Biochemist: How does a binder grip a helix that offers mostly small and branched hydrophobic side chains, with charged arginines among them? That is the problem at this site on inositol-1-monophosphatase from Burkholderiales.

The target is: MTDLATQARDFAKVLALEAAQMIQQTGAQPPEVEFKSAGDWCSALDRSIEEHLKTRIAERYPDHGFLGEESAKTQVSGGLLWVIDPIDGSMNFLRGYPQYSVSIALLSDGEPIAACIVDPCRQEVFSAALNHGATLNGKPLHVAGTDHLQLAVAATVFPKPRAASLPEYLIQFARTVATVSGVRRAGSMALELAYLAAGRVDVFWSHDMGSWDAAAGVLLIREAGGHILTLDGLVWHESRRIAAAAPQLANMWFQLLVSESP

The starting minibinder, 86 residues long, is: GLNPQEIEQVKAEIESYKEKIELLKDMLQIIIDEIAEAQGEIGAGPTKKNTNYLKRLKAVKKEVERIIKMLKRNLKAAQELLAANQ

Structure prediction before any mutation:
């Protein structure tokens, strides 16, 4: 079983780099599109990358399942499921804002055992295998040792406009702004989680993410010594309130986020 | 009195409070505008969902106002500390 985690991690790195190359090649020759068809063009690229990755996974691991943005989840024996986000931060990609990534994870019975997040803009490869640590471009990662919220940098993703949770989120945002050293919202959730694993930010919170979209980041953070939190008492992949923190901040961060409001 | 390092820390805190207050004031205006829009939707057709949403937005407004007041008190205290030591 340990061989599968490291083999899958190494394969995830190959796959993520292939996807990043497809993104870079397409970005060098953007098509002419009308205002509304730019989103259609990005969806076509997502589908193309997803189809490529699905084929590659099926060739190497025919019994493993696959879950992507466009594909229905497949069920296979053994509970092994590849989760792919071909372009995390697609709005940034469409605008040429250089903060987007490829996110790939292999799950065993709902828990990640291998992960890779690639930033094609900075050529940064974040990877992890269960019980084998996390790395950035081959160098070991560790979360930050920050021990006071006043010194922390927080990262987040905004909920959708009109999300039912927006009022709760806004309270948490205001409390965070008033307490921490800084807040980052750069537009790629996978990179925000990878940055926490790298110690570039210290805490993270989000509302209503796709439950599997965080899988790669969850493993990276855990393998780098960080904590995954849920604010609703559910396991991370069922939770609609995922957060994360460097270890010395986890309790303070949880309390700040869940404190009662009048 | 404060030593030179402590004076620089107080100056940094003052700038941090000012920036946080300005950000939260902008957020407060957005919340006020959202409340007005939600009230309009209720006027066009009240539901349990949109009425509860408005109630929660008003709670957000109250909490943000409370936080701004706290930051303003902290800012004033920091400014007085700096003035007493220059």
């Amino acid at each position: 079983m340990t061989d599968l985690a490291t083999q899958a991690r190494d394969f995830a790195k190959v796959l993520a780099l292939e996807a990043a190359q497809m993104i870079q090649q397409t970005g060098a020759q953007p098509p002419e599109v009308e205002f509304k068809s730019a989103g259609d063009w990005c969806s076509a690229l997502d589908r193309s990358i997803e189809e490529h990755l699905k084929t590659r996974i099926a060739e190497r691991y025919p019994d493993h399942g696959f879950l992507g943005e466009e594909s229905a989840k497949t069920q296979v024996s053994g509970g092994l499921l590849w989760v792919i986000d071909p372009i995390d931060g697609s709005m940034n990609f469409l605008r040429g804002y250089p903060q987007y990534s490829v996110s790939i994870a292999l799950l065993s019975d709902g828990e990640p055992i291998a992960a890779c997040i690639v930033d094609p803009c900075r050529q940064e490869v974040f990877s992890a295998a269960l019980n084998h640590g996390a790395t950035l471009n081959g160098k070991p990662l560790h979360v930050a040792g920050t021990d006071h919220l006043q010194l922390a940098v927080a990262a987040t993703v905004f909920p959708k406009p009109r999300a039912a949770s927006l009022p709760e989120y806004l309270i948490q945002f205001a409390r965070t702004v008033a307490t921490v050293s800084g807040v980052r919202r750069a537009g790629s959730m996978a990179l925000e989680l990878a940055y926490l694993a790298a110690g570039r930010v210290d805490v993270f919170w989000s509302h209503d993410m796709g439950s599997w979209d965080a899988a790669a980041g969850v493993l990276l953070i855990r393998e780098a010594g960080g904590h995954i939190l849920t604010l609703d008492g559910l396991v991370w992949h069922e939770s609609r309130r995922i957060a994360a923190a460097a270890p010395q901040l986890a309790n303070m961060w949880f309390q700040l986020l869940v404190s009662e409001s009048p | 009195g404060l030593n030179p390092q402590e004076i620089e820390q107080v100056k940094a805190e003052i700038e941090s409070y000012k920036e946080k207050i300005e950000l939260l004031k902008d957020m407060l205006q957005i919340i006020i505008d959202e409340i007005a829009e939600a009230q309009g939707e209720i006027g066009a057709g009240p539901t349990k969902k949109n009425t509860n949403y408005l109630k929660r937005l008003k709670a957000v407004k109250k909490e943000v106002e409370r936080i701004i007041k706290m930051l303003k008190r902290n800012l004033k205290a920091a400014q007085e500390l700096l003035a007493a030591n220059q």

Structural biologist: It has to cover the nonpolar surface while accommodating those charges, and this design lays two helices against the site. Every structure and binding outcome here is a computer prediction, with nothing measured.

Biochemist: Could I to L at position 67 boost the binder's affinity?

Structural biologist: Yes, it is predicted to boost binding. On the binder's second helix, isoleucine rests against the target's A174 and R175. Leucine keeps both and also reaches A178, perhaps because branching farther from the backbone suits this shallow surface. This becomes the running best.

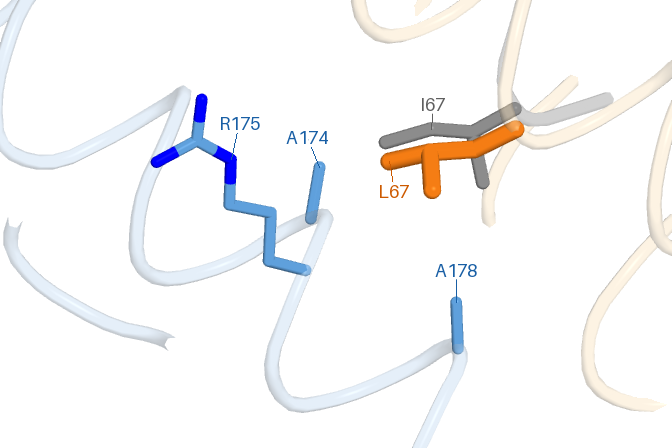
I to L at position 67, with the old side chain gray, the new one orange, and target residues A174, R175 and A178 blue. Here and below, any dashes link polar atoms that lie close in one sampled model; the discussion ignores those that don't recur across predictions.

Biochemist: Should I expect K to Y at position 20, with E to Q at position 63, to boost binding?

Structural biologist: No, expect a steep decline. In the running best, binder K20 lies against the target's V177 and A178 and hydrogen-bonds to the V180 backbone. Binder E63 touches the target's I171, forms a salt bridge with R175 and hydrogen-bonds to S261. The variant cannot be placed reliably, and losing either charge could be responsible.

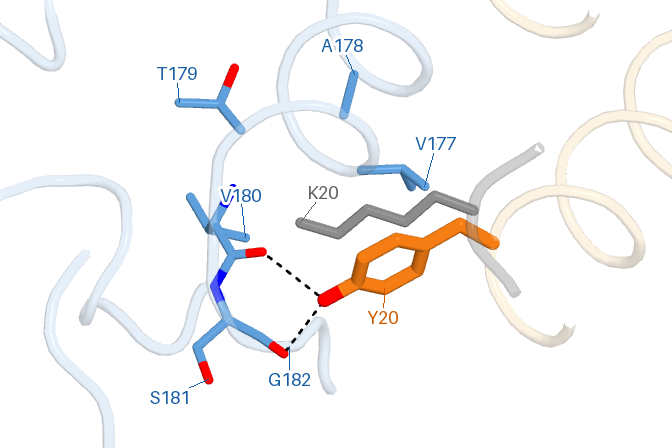
K to Y at position 20, near target residues V177, A178 and V180.

Biochemist: L to Y at position 24 and L to W at position 67: good idea or bad idea for binding?

Structural biologist: Bad idea; predicted binding drops sharply. Both binder leucines meet the target's A174, and aromatic rings may be too bulky there. With no dependable pose, that remains an inference about the pair. Both leucines stay.

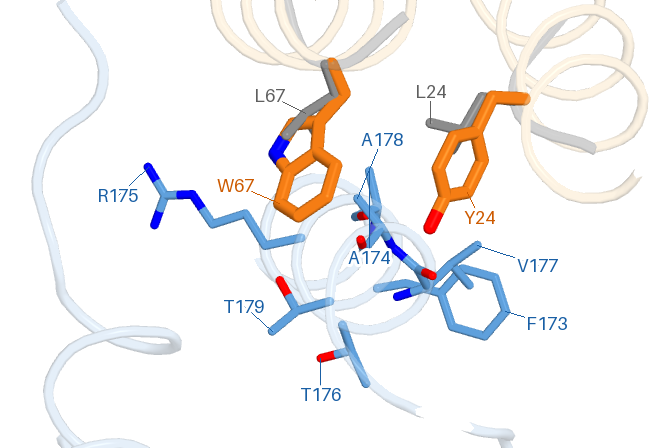
L to Y at position 24 and L to W at position 67, laid onto the earlier design's pose near target residues A174, R175 and A178.

Biochemist: Any binding penalty from L to I at position 23?

Structural biologist: None; the prediction is a bonus. This first-helix residue contacts the target's V177 before and after. Isoleucine may fit the valine more snugly, though the contacts alone don't explain the gain. The edit joins the running best.

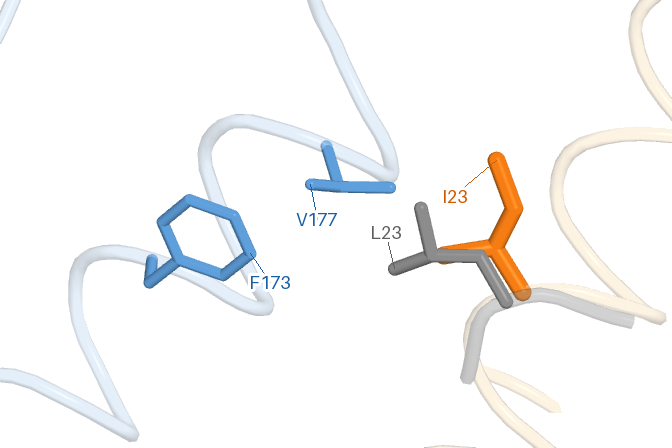
L to I at position 23, beside target residues F173 and V177.

Biochemist: Is E to D at position 63 likely to be harmful to binding?

Structural biologist: Yes, it is predicted to be harmful. Aspartate still touches the target's I171 but loses the R175 salt bridge and S261 hydrogen bond. It has the same charge on a side chain one carbon shorter, so reach seems to matter. Binder R66 is no longer close to the like-charged target R175, but any relief appears insufficient. Glutamate stays.

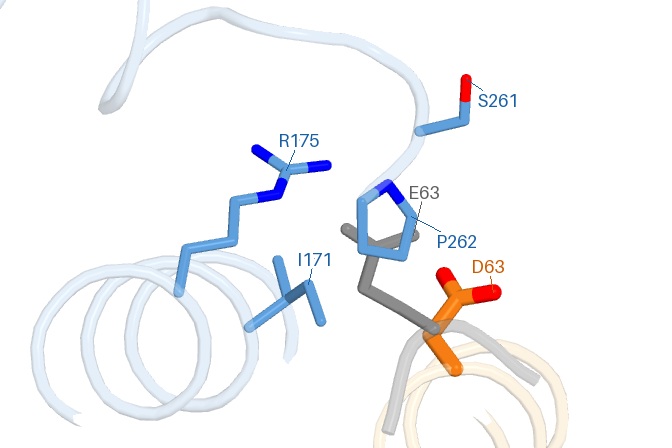
E to D at position 63, with target residues I171, R175 and S261.

Biochemist: Could V to Y at position 60 strengthen binding?

Structural biologist: No, it is expected to weaken binding greatly. Binder V60 nestles among the target's P167, L170 and I171. Tyrosine yields no trustworthy complex, plausibly because its ring cannot fit that space. The running best keeps valine.

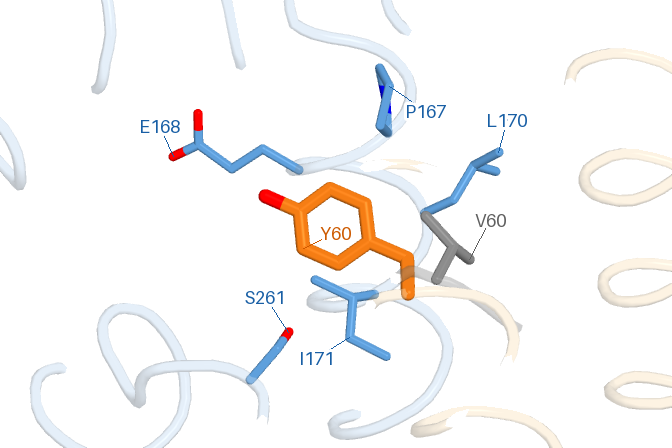
V to Y at position 60, among target residues P167, L170 and I171.

Biochemist: Should I expect a boost from E to D at position 34 plus V to I at position 60?

Structural biologist: No, expect a large decline, with no convincing bound arrangement. Binder E34 forms a salt bridge with the target's R162, which a shorter acid might miss, while isoleucine might crowd the target's P167, L170 and I171. This step cannot separate those possibilities, and neither edit is kept.

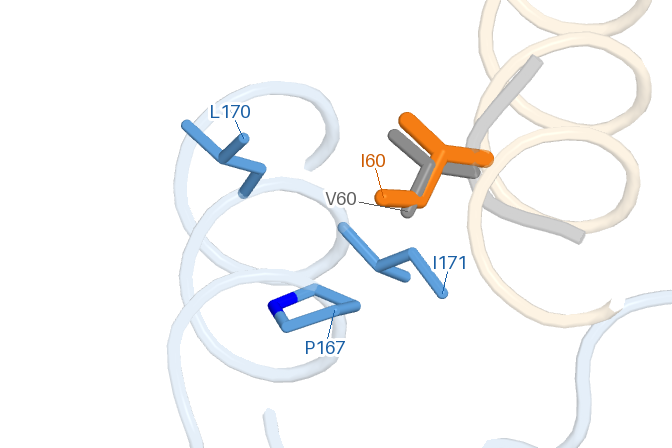
V to I at position 60, facing target residues P167, L170 and I171.

Biochemist: What about L to I at position 24 with M to H at position 70: good idea or bad?

Structural biologist: Bad idea; modelled binding falls a long way. Binder L24 covers the target's A174 and V177, while binder M70 only grazes the target's A178. Altered branching or a more polar side chain could disturb this patch, but the variant's placement is too uncertain to tell. Both edits are dropped.

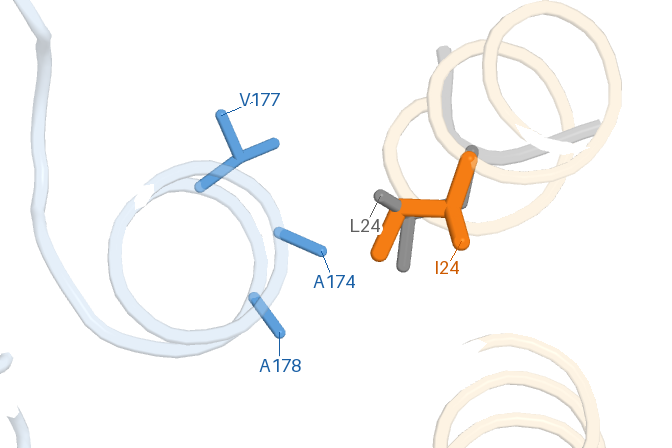
L to I at position 24, near target residues A174, V177 and A178.

Biochemist: Any penalty from R to W at position 66?

Structural biologist: Yes, a predicted binding penalty. Tryptophan keeps the contact with the target's P262 and removes a positive charge near its R175. That sounds helpful, so the contacts don't account for the loss. Arginine stays.

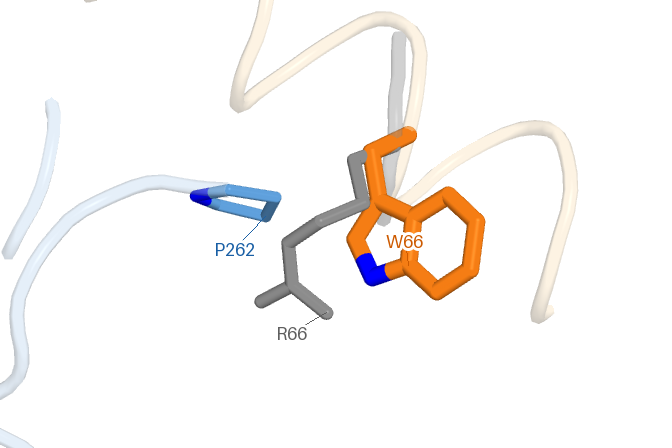
R to W at position 66, beside target residue P262.

Biochemist: Are M to L at position 27 and I to T at position 31 likely to harm binding?

Structural biologist: No, together they are predicted to help. The methionine touches the target's L170 and A174, whereas leucine here touches only A174. Binder position 31 has no consistent contact either way. Elsewhere, binder L57 now meets target P167, binder K62 hydrogen-bonds to the backbone of target P262, and binder E63 loses its bond to target S261. The interface may settle differently, and both edits carry forward without individual credit.

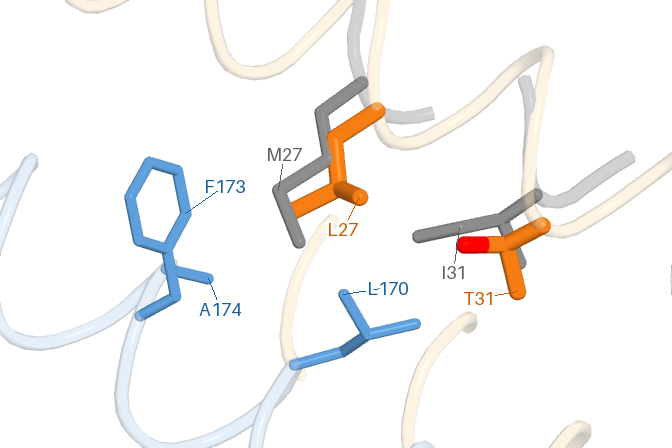
M to L at position 27 and I to T at position 31, with target residues L170, F173 and A174.

Biochemist: Could I to E at position 32 boost affinity?

Structural biologist: No, predicted binding stays about level. Neither side chain makes lasting contact with the target, which probably explains why the new charge matters so little. The running best keeps isoleucine.

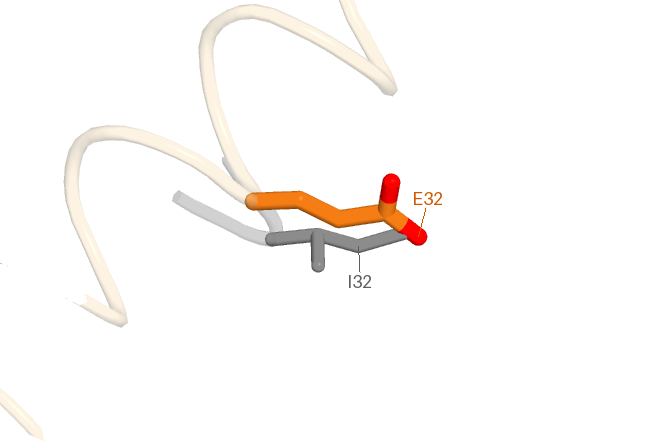
I to E at position 32, with no target residue close enough to be drawn.

Biochemist: Should I expect K to W at position 20, with E to A at position 63, to improve binding?

Structural biologist: No, expect a severe decline, and no reliable pose emerges. Tryptophan lacks the amine that lysine can offer the target's V180 backbone, and alanine cannot form a salt bridge with target R175. Both steps that edit these two positions together fare badly, but neither isolates binder K20. The running best is unchanged.

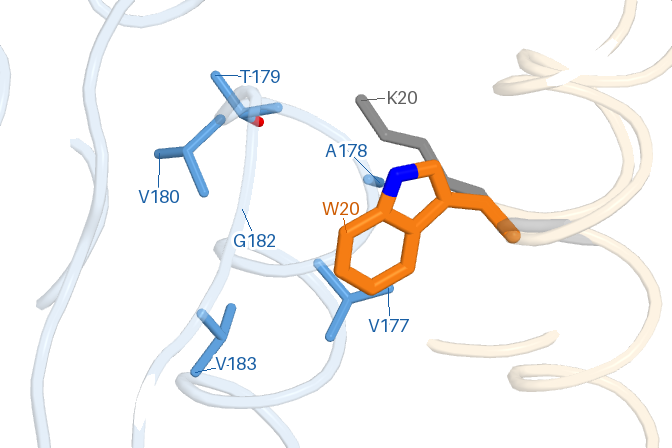
K to W at position 20, laid onto the earlier design's pose near target residues V177, A178 and V180.

Biochemist: I to W at position 30 and R to G at position 56: good idea or bad for binding?

Structural biologist: Good idea; computed affinity rises. Binder W30 reaches the target's L170, where isoleucine has no stable contact. Glycine gives up arginine's hydrogen bond to the target's A164 backbone and most of its contact with P167, while binder Y53 gains contact with target R162. The new packing may outweigh those losses, though neither edit is tested alone. Both are kept.

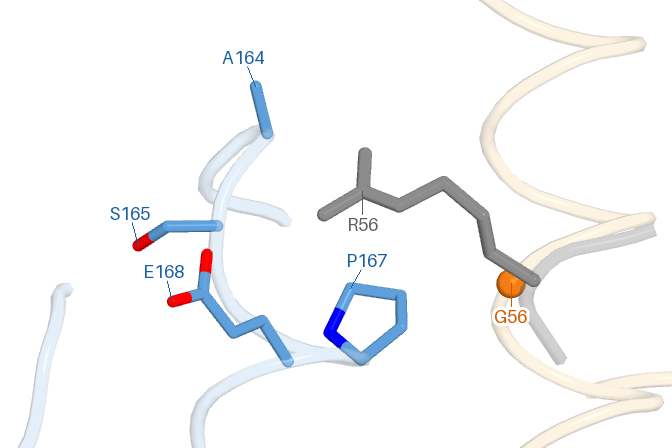
R to G at position 56, near target residues A164 and P167.

Biochemist: Any binding penalty from E to I at position 37 with T to I at position 51?

Structural biologist: None is predicted, and no bonus either. Binder position 37 loses its salt bridge with the target's R162, and binder position 51 has no regular contact before or after. The binder's E34 and E41 also pair with that arginine in the running best, so they may cover the loss. Neither edit carries forward.

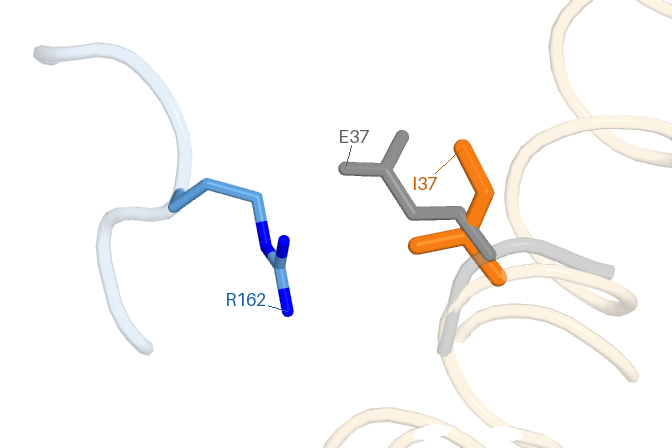
E to I at position 37, beside target residue R162.

Biochemist: Which design comes out best overall?

Structural biologist: The one carrying I23, L27, W30, T31, G56 and L67. It has a confidently modelled interface and is predicted to bind far better than the start.

Its sequence is: GLNPQEIEQVKAEIESYKEKIEILKDLLQWTIDEIAEAQGEIGAGPTKKNTNYLKGLKAVKKEVERLIKMLKRNLKAAQELLAANQ

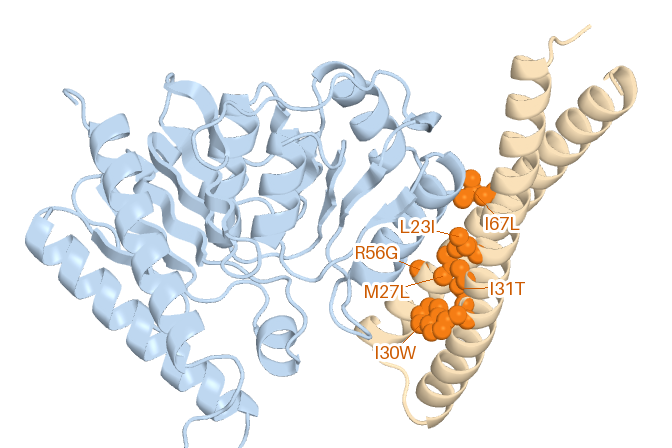
The whole final complex, with the target pale blue, the binder pale orange, and side chains that differ from the start as orange spheres.

Biochemist: So what does this target want from a binder?

Structural biologist: The predictions favor closely fitted aliphatic side chains along its helix. Binder I23 and L24 cover target V177, binder L24 and L67 meet target A174, and binder L71 meets target A178. Binder V60 sits among the target's P167, L170 and I171. Binder L27 and W30 add cover over target L170, though each arrives with a companion edit.

Around that core, they favor long polar side chains: glutamate at binder position 63 to reach target R175, acids and binder Y53 around target R162, and probably lysine at binder position 20 for the target's V180 backbone.

They disfavor shortening binder E63, tyrosine at position 60 and tryptophan at position 66. Paired edits also caution against aromatics at binder positions 24 and 67, and against removing the charges at 20 and 63 together. A large ring looks most promising where it reaches additional surface, and risky where a smaller side chain already fits.